Designing a nanobody against a ribonuclease P protein

This site poses a problem of mixed chemistry: a binder must accommodate a greasy leucine and positively charged arginines on helices, alongside a polar tail containing aspartates and prolines. The target is the protein component of ribonuclease P from a candidate-phylum bacterium. Every structure and binding effect described here is predicted by computation, not measured.

Target sequence: MLPKEKRLKRQREFIQVYRKGKVCRIDPLTVHALPASDLKVAFVVPKSVGKAVVRNRLKRRLSEAVRLNQDLFQNHHLIFRIEKDALPEKFSQLEELIRKVARGIYDQGPDPHN

Starting nanobody: QVQLQESGGGLVQAGGSLRLSCAASGITLYVITLAWYRQTPGKQRERIAIIKLSETTDYVDSVKGRFTISRDDAKNTMYLQMNSLIPEDTAVYYCNLRRSSGGNTLEFWGRGTQVTVSS

Predicted starting complex, target first:
Amino acid sequence: MLPKEKRLKRQREFIQVYRKGKVCRIDPLTVHALPASDLKVAFVVPKSVGKAVVRNRLKRRLSEAVRLNQDLFQNHHLIFRIEKDALPEKFSQLEELIRKVARGIYDQGPDPHN
Amino acid sequence: QVQLQESGGGLVQAGGSLRLSCAASGITLYVITLAWYRQTPGKQRERIAIIKLSETTDYVDSVKGRFTISRDDAKNTMYLQMNSLIPEDTAVYYCNLRRSSGGNTLEFWGRGTQVTVSS
């Protein structure tokens, strides 16, 4: 699990990420990302996805993938929403999914030369 | 702490080839826009090649078709393959790493590596 200081817990911060954050959608994830001075992350699984044991397993698996790959998400407050029980079974595939998400939250490079 | 290590420069005869490398630590290149710049004495540093997050590449006309920018995410390293070198390619070559999100930009420069092409 992520350390306490890297958990997005304050209601005000949570609301700011939803309101102002860039949205990246890669099935089964919807990720809101807001630039910030530090890294804070929340994981959300709607009740419609399944029973509590299923939702907690999904949160735990995604949280571990993000924890081991924090360098992809530095300087953002993020909300990872898991829209359905369809995370890849292999951890390496789960890591590939979050790499695709990470590229979706950053701006492209500068335009060609003057 | 971000560190960049450039290598692969040196002296080469016209028509020859070199491959430049830029190895990074303290930052993952996977979410980084990567570019090569070069500078000759008395001139401004110019961007000669770029690879964007979309994997789209672009080059200045003077190197197009001769130079190829690439990355190896497993080694956290980017490359510049330089073929059909001409004396006008003589310069100090710099790697450039840029990460932007919401107007916040982090940018890092290598120390530079000399490439000298003799006739």
């Amino acid at each position: 699990m992520l350390p306490k200081e890297k958990r997005l817990k304050r209601q005000r911060e949570f609301i700011q990420v939803y309101r102002k954050g860039k949205v990246c959608r890669i099935d089964p994830l919807t990720v809101h990302a807001l630039p910030a001075s530090d890294l804070k992350v929340a994981f959300v699984v709607p009740k419609s996805v399944g029973k509590a044991v299923v939702r907690n397993r999904l949160k735990r698996r995604l949280s571990e993938a993000v924890r081991l790959n924090q360098d992809l998400f530095q300087n953002h407050h993020l909300i990872f929403r898991i829209e359905k029980d369809a995370l890849p079974e292999k951890f390496s595939q789960l890591e590939e999914l979050i790499r695709k998400v990470a590229r979706g939250i950053y701006d492209q490079g500068p335009d060609p030369h003057n | 702490q971000v560190q960049l290590q450039e290598s692969g420069g040196g002296l080469v005869q016209a028509g020859g080839s070199l491959r430049l490398s830029c190895a990074a630590s303290g930052i993952t290149l996977y979410v980084i826009t990567l570019a090569w710049y070069r500078q000759t004495p008395g001139k401004q540093r110019e961007r000669i090649a770029i690879i964007k997050l979309s994997e789209t590449t672009d080059y200045v006309d003077s190197v197009k078709g001769r130079f190829t920018i690439s990355r190896d995410d497993a080694k956290n390293t980017m490359y510049l393959q330089m073929n059909s070198l001409i004396p006008e390619d003589t310069a100090v070559y710099y790697c450039n790493l840029r990460r932007s999100s919401g107007g916040n930009t982090l940018e890092f420069w290598g120390r530079g590596t000399q490439v000298t092409v003799s006739s």

Residues are numbered sequentially along each chain, without an antibody numbering scheme. Mutations are always in the binder, whose three binding loops are CDR1, CDR2 and CDR3. Each design is built on, and compared with, the best design so far.

1. Q: What does E55D, in CDR2, do to the starting design? A: Predicted affinity is about the same. The shorter acid keeps the salt bridge to target R103, which may explain the tolerance, although binder G102 loses its backbone hydrogen bond to target D107. The mutation is not kept.

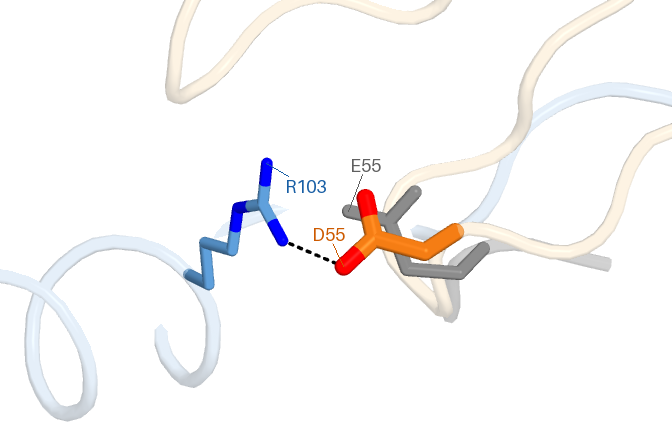
E55D beside target R103, with the old side chain in gray, the new one in orange and target residues in blue. The close-ups each come from a single predicted structure, whose polar contacts are dashed; the text counts only contacts that most of the models share.

2. Q: How does Y30D+V31A, in CDR1, fare? A: It is far less likely to bind, by the model. Y30 lies against target L72, R99 and R103, and V31 against target A102 and Y106. After the change, the binder cannot be placed reliably. Losing so much nonpolar surface is a plausible cause, but the two mutations cannot be separated.

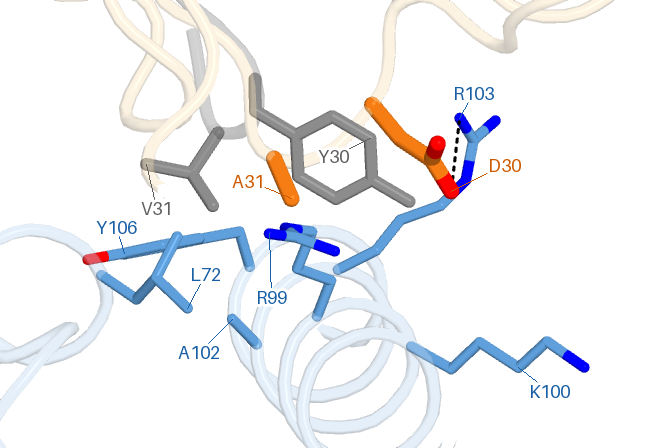
Y30D+V31A with target L72, R99, A102, R103 and Y106.

3. Q: What follows from I32A, also in CDR1? A: The predicted effect is positive. Neither side chain touches the target consistently, so contacts do not explain the gain; the smaller residue may let the loop settle differently. I32A is carried forward as the best design so far.

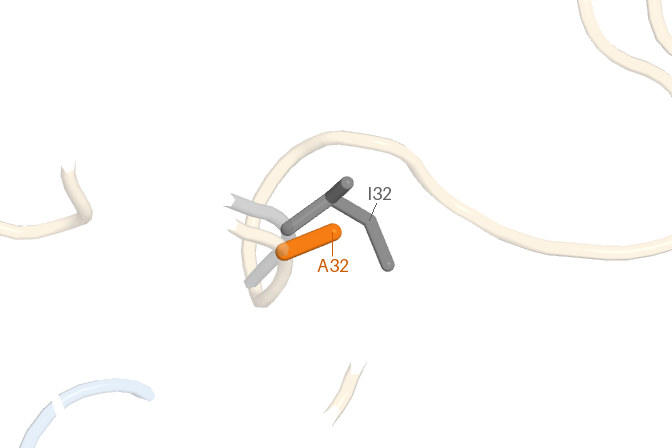
I32A, with no target residue near enough to draw.

4. Q: What does E55D do with A32 in place? A: The predicted effect is neutral. The salt bridge to target R103 dwindles to a marginal contact, which suggests that this charge pair is not essential. The mutation is set aside.

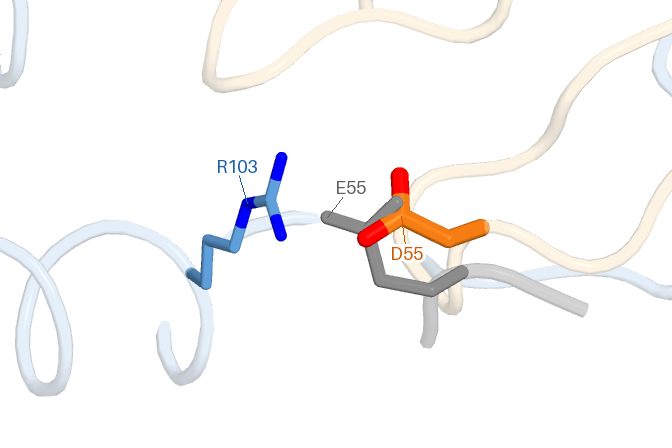
E55D beside target R103.

5. Q: What happens with L34P, at the end of CDR1? A: The design is predicted to bind about as tightly. Neither residue makes a lasting target contact, while binder K52 comes to rest on target P112. Proline can disturb a fold, but no net cost shows here. L34P is not adopted.

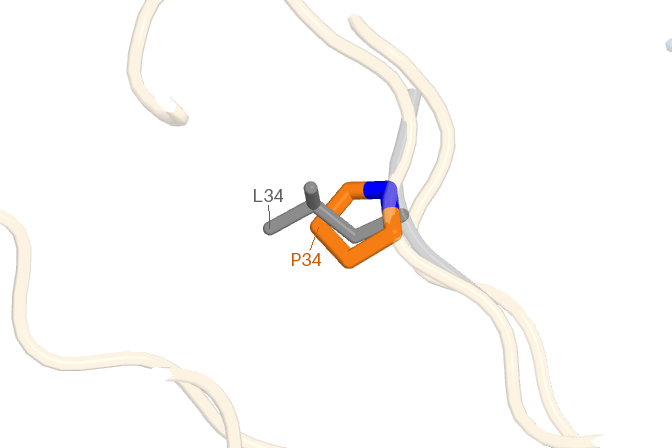
L34P, with no target residue near enough to draw.

6. Q: How does Y30E+G102R, spanning CDR1 and CDR3, compare? A: Predicted affinity is lower. E30 still touches target L72 and forms a salt bridge with target R99, but loses tyrosine's packing on both arginines and its backbone hydrogen bond to R103. Binder R102 gives up glycine's bond to target D107, instead bonding to the backbone of target K20 and G21 and touching K22 and P35. Either exchange could be the costly one.

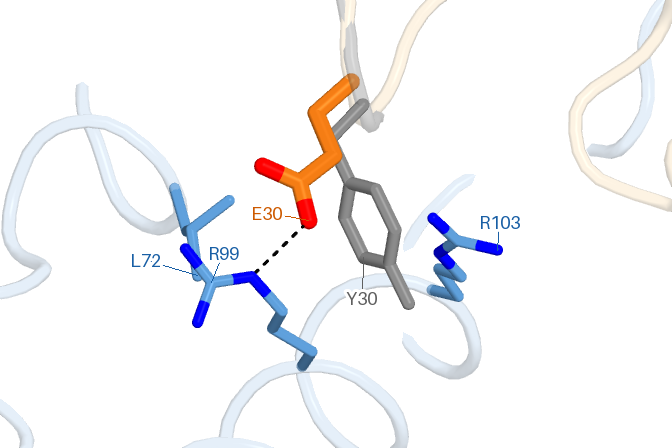
Y30E with target L72, R99 and R103.

7. Q: What is the effect of E55Y? A: The design is predicted to bind more weakly. Tyrosine only grazes target R103, and new contacts elsewhere, with target P112 and Q74, do not compensate. Since aspartate loses the bridge harmlessly in design 4, the ring's bulk or the missing negative charge is a likelier cause than the bridge alone.

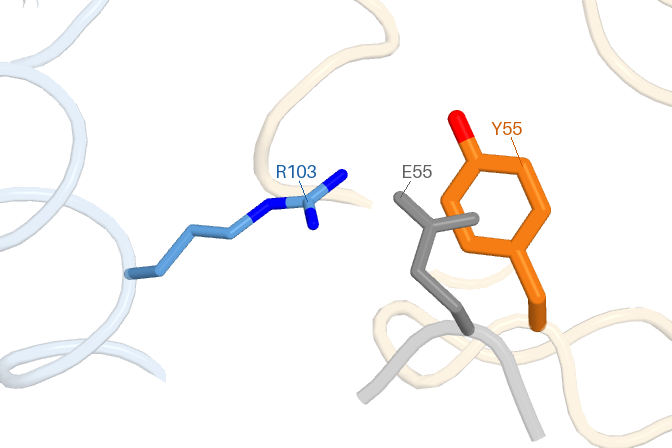
E55Y beside target R103.

8. Q: What does Y30F do? A: Predicted affinity hardly moves. Phenylalanine keeps the packing on target L72, R99 and R103, along with the backbone hydrogen bond to R103. The hydroxyl therefore seems dispensable, with the ring covering the leucine and the arginines' hydrocarbon stems. Y30 stays.

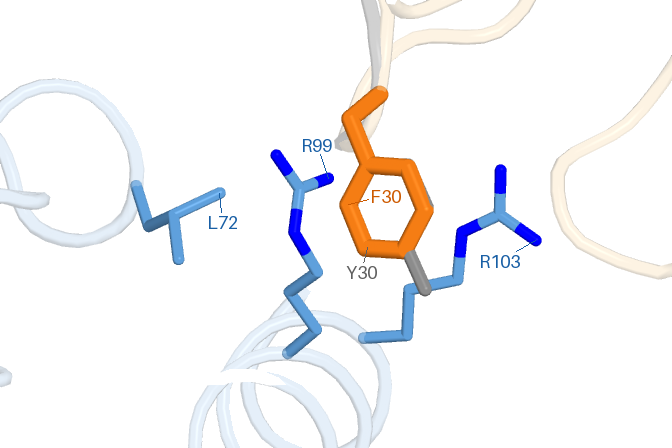
Y30F with target L72, R99 and R103.

9. Q: How does K52T+S101H, in CDR2 and CDR3, fare? A: The predicted effect is negative. T52 trades a faint contact with target Q108 for packing on P112. H101 keeps serine's hydrogen bond to target H76 and leaves Y106, while bonding to the I105 backbone and pressing against A33, L34 and P35. Histidine may crowd this spot, though K52T could also be responsible.

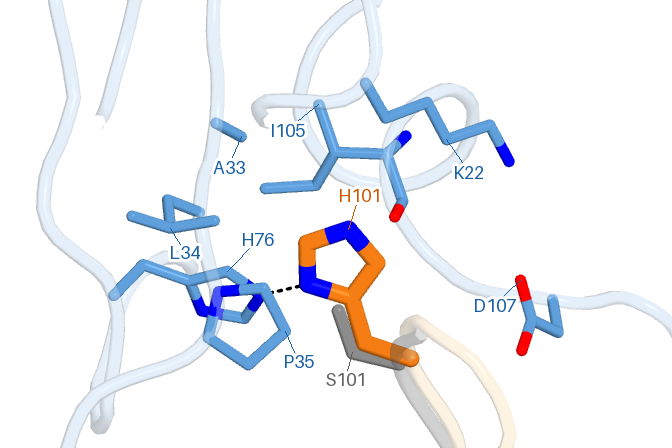
S101H with target A33, L34, P35, H76 and I105.

10. Q: What comes of Y30I+T33D, both in CDR1? A: By the model, it is less likely to bind. I30 keeps tyrosine's partners, while position 33 shifts its hydrogen bond from the backbone of target Q108 to that of G109. A branched chain may fit less well than a ring, or the new acid may be unwelcome near the tail's aspartates.

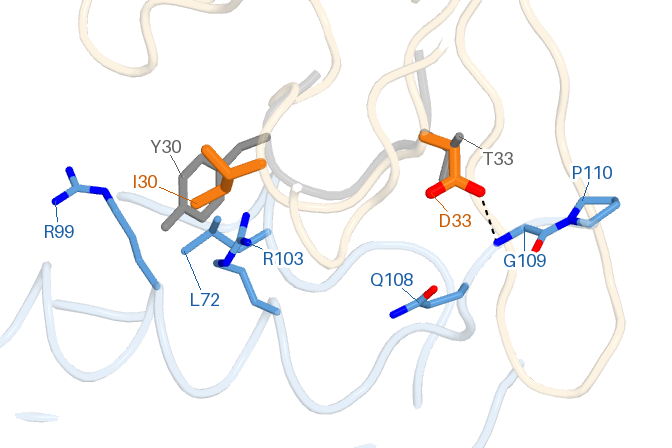
Y30I+T33D with target L72, R99, R103, Q108 and G109.

11. Q: How does L53Q+N104V, in CDR2 and CDR3, compare? A: Weaker binding is predicted. Q53 keeps the backbone hydrogen bond to target R103 and adds one to the D107 backbone, but packs on R103 instead of Y106. Binder E55 loses its salt bridge, and V104 brushes target P35, where asparagine has no steady contact. Losing leucine's nonpolar cover of the tyrosine may matter, though neither mutation is tested alone.

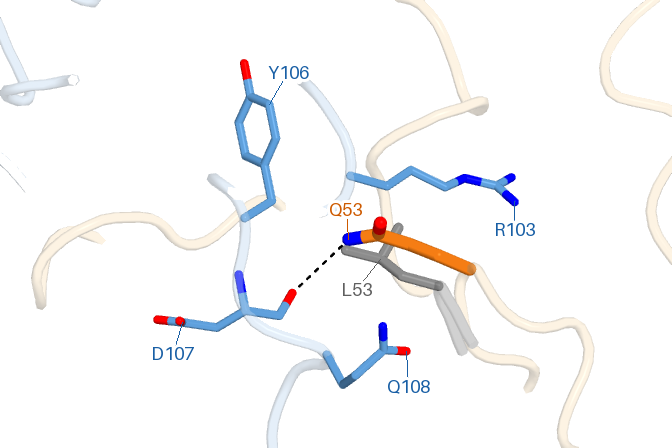
L53Q with target R103, Y106, D107 and Q108.

12. Q: What happens with Y30F+G102R? A: Predicted affinity is far lower. No dependable binding arrangement emerges to preserve Y30's packing or G102's backbone bond to target D107. Because Y30F alone is neutral in design 8, suspicion falls on G102R or the combination. Arginine may be too large, or too restrictive for a loop that uses glycine's flexibility.

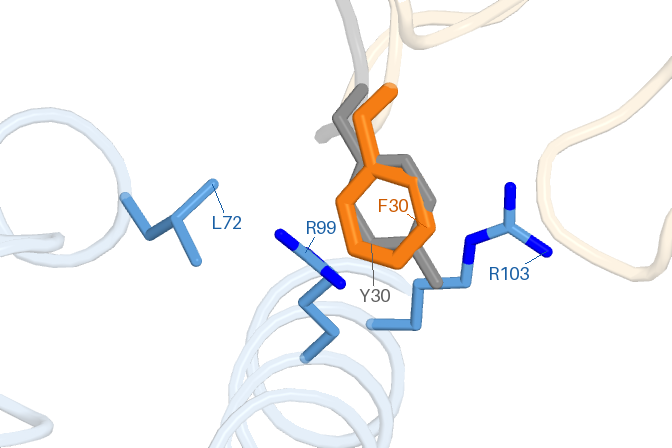
Y30F with target L72, R99 and R103.

13. Q: What is the effect of E55D+N104I? A: The design is predicted to bind more tightly. D55 holds the salt bridge to target R103, and I104 lightly touches target P35. Binder T33 gains a hydrogen bond to target Q108 and framework R47 engages target P112 and N114, although G102 loses its bond to target D107. E55D alone is neutral, so N104I probably contributes, perhaps by shaping CDR3. Both are carried forward as the best design so far.

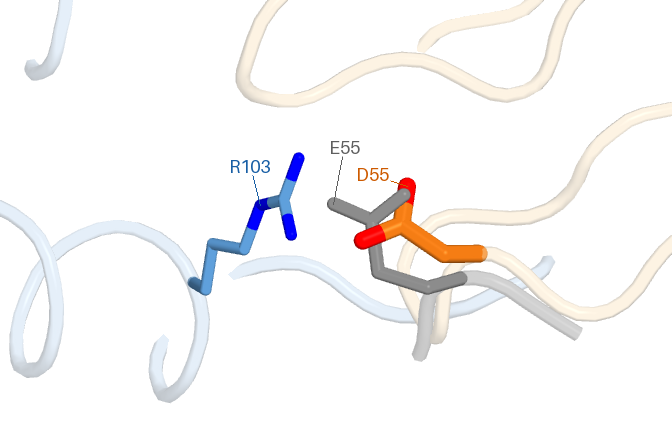
E55D beside target R103.

14. Q: What does Y30F+R98Q, in CDR1 and CDR3, do? A: The predicted effect is negligible. F30 retains tyrosine's contacts, and Q98 rests on target P112 as arginine does. Packing against proline needs no charge, which may explain the tolerance. Neither mutation is kept.

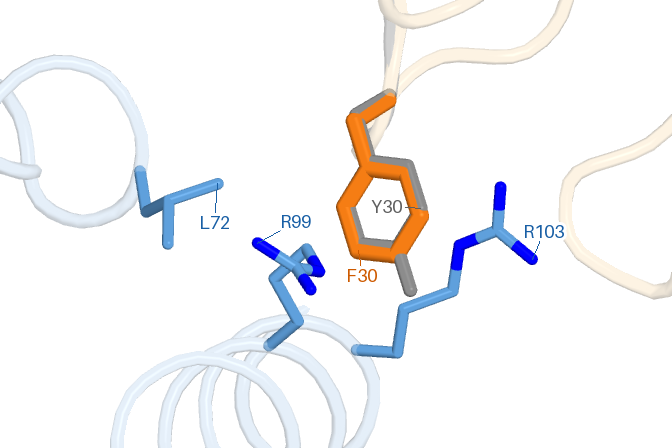
Y30F with target L72, R99 and R103.

15. Q: How does I27M+Y30L, in CDR1, fare? A: It is predicted to bind much more weakly. M27 loses isoleucine's slight contact with target Q74, L30 keeps tyrosine's partners, and binder R47 lets go of target N114. These changes hardly explain so large a drop; an altered loop shape or the missing ring might.

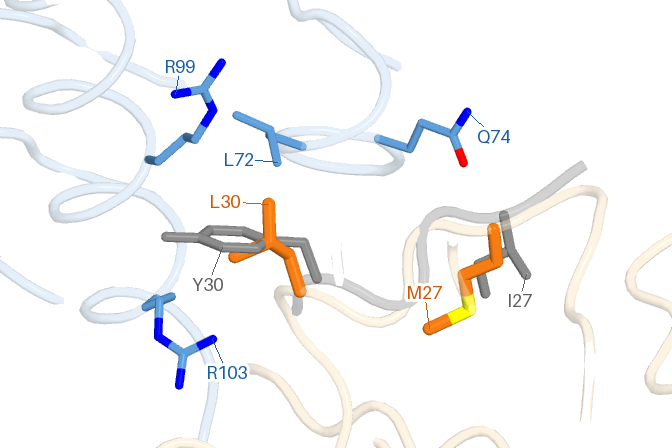
I27M+Y30L with target L72, Q74, R99 and R103.

16. Q: What follows from I104G? A: The predicted effect is negative. The light touch on target P35 disappears, as does the hydrogen bond from binder T33 to target Q108. This single mutation shows that I104 matters despite its scant contact, possibly because it steadies CDR3 where glycine loosens it.

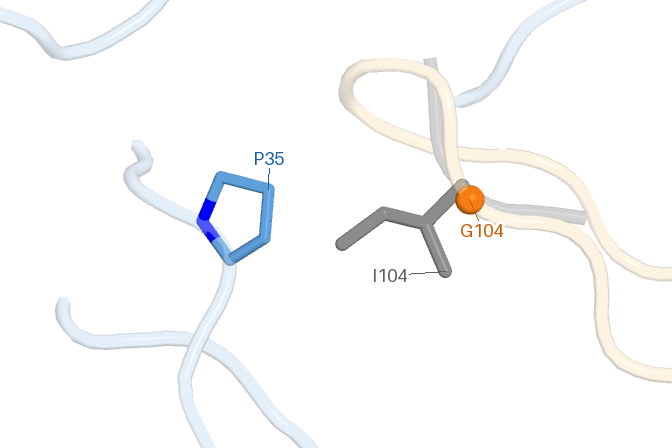
I104G beside target P35.

17. Q: How does S101F+I104L, both in CDR3, compare? A: The model makes it less likely to bind. F101 packs against target P35, N75, H76 and Y106 but cannot make serine's hydrogen bond to H76. L104 slips away from target P35, and binder R47 loses its backbone bond to target N114. Bulk at 101 may hurt, as suggested in design 9, or leucine may substitute poorly for isoleucine.

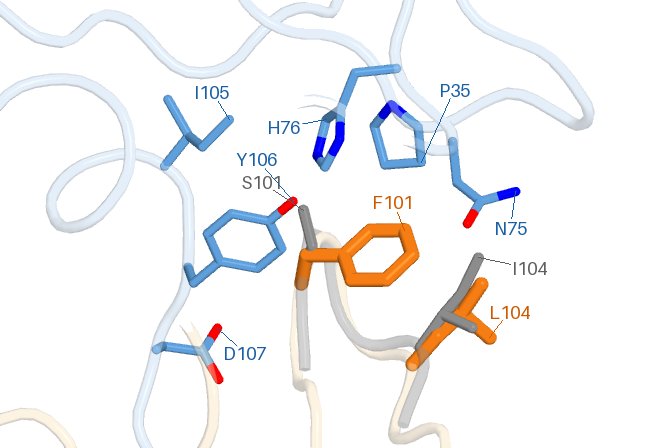
S101F+I104L with target P35, N75, H76 and Y106.

The best design overall is design 13, which carries I32A+E55D+N104I. It is predicted to bind far more tightly than the start, with moderate confidence in the modelled interface.

Final nanobody: QVQLQESGGGLVQAGGSLRLSCAASGITLYVATLAWYRQTPGKQRERIAIIKLSDTTDYVDSVKGRFTISRDDAKNTMYLQMNSLIPEDTAVYYCNLRRSSGGITLEFWGRGTQVTVSS

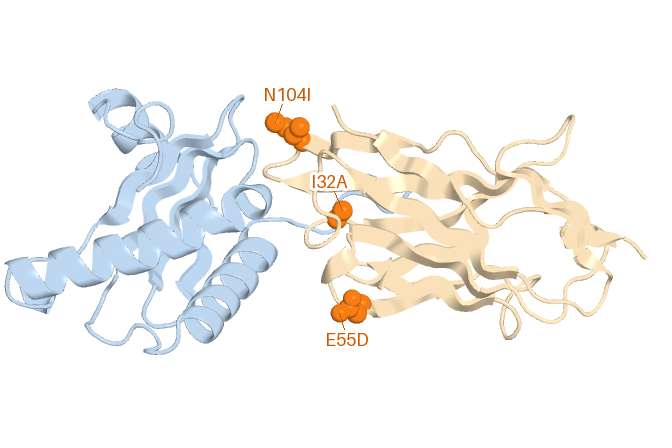
The final complex, with the target in pale blue, the binder in pale orange and side chains that differ from the start as orange spheres.

On the target's helices, the predictions favor an aromatic ring, tyrosine or phenylalanine, at binder position 30 over target L72, R99 and R103. Binder V31 and L53 add nonpolar contact with target Y106, and either acid suits position 55 near target R103. Along the target's tail, binder T33, R47 and S100 supply hydrogen bonds, while position 98 accepts arginine or glutamine against target P112. Binder R99 bonds to target Q74 and N75, and the small, polar S101 to target H76. Alanine at 32 and isoleucine at 104 are favored despite little or no direct contact.

The predictions argue against tyrosine at 55 and glycine at 104. Nonaromatic residues at 30, bulky ones at 101 and arginine at 102 also look unfavorable, though each appears only alongside another mutation.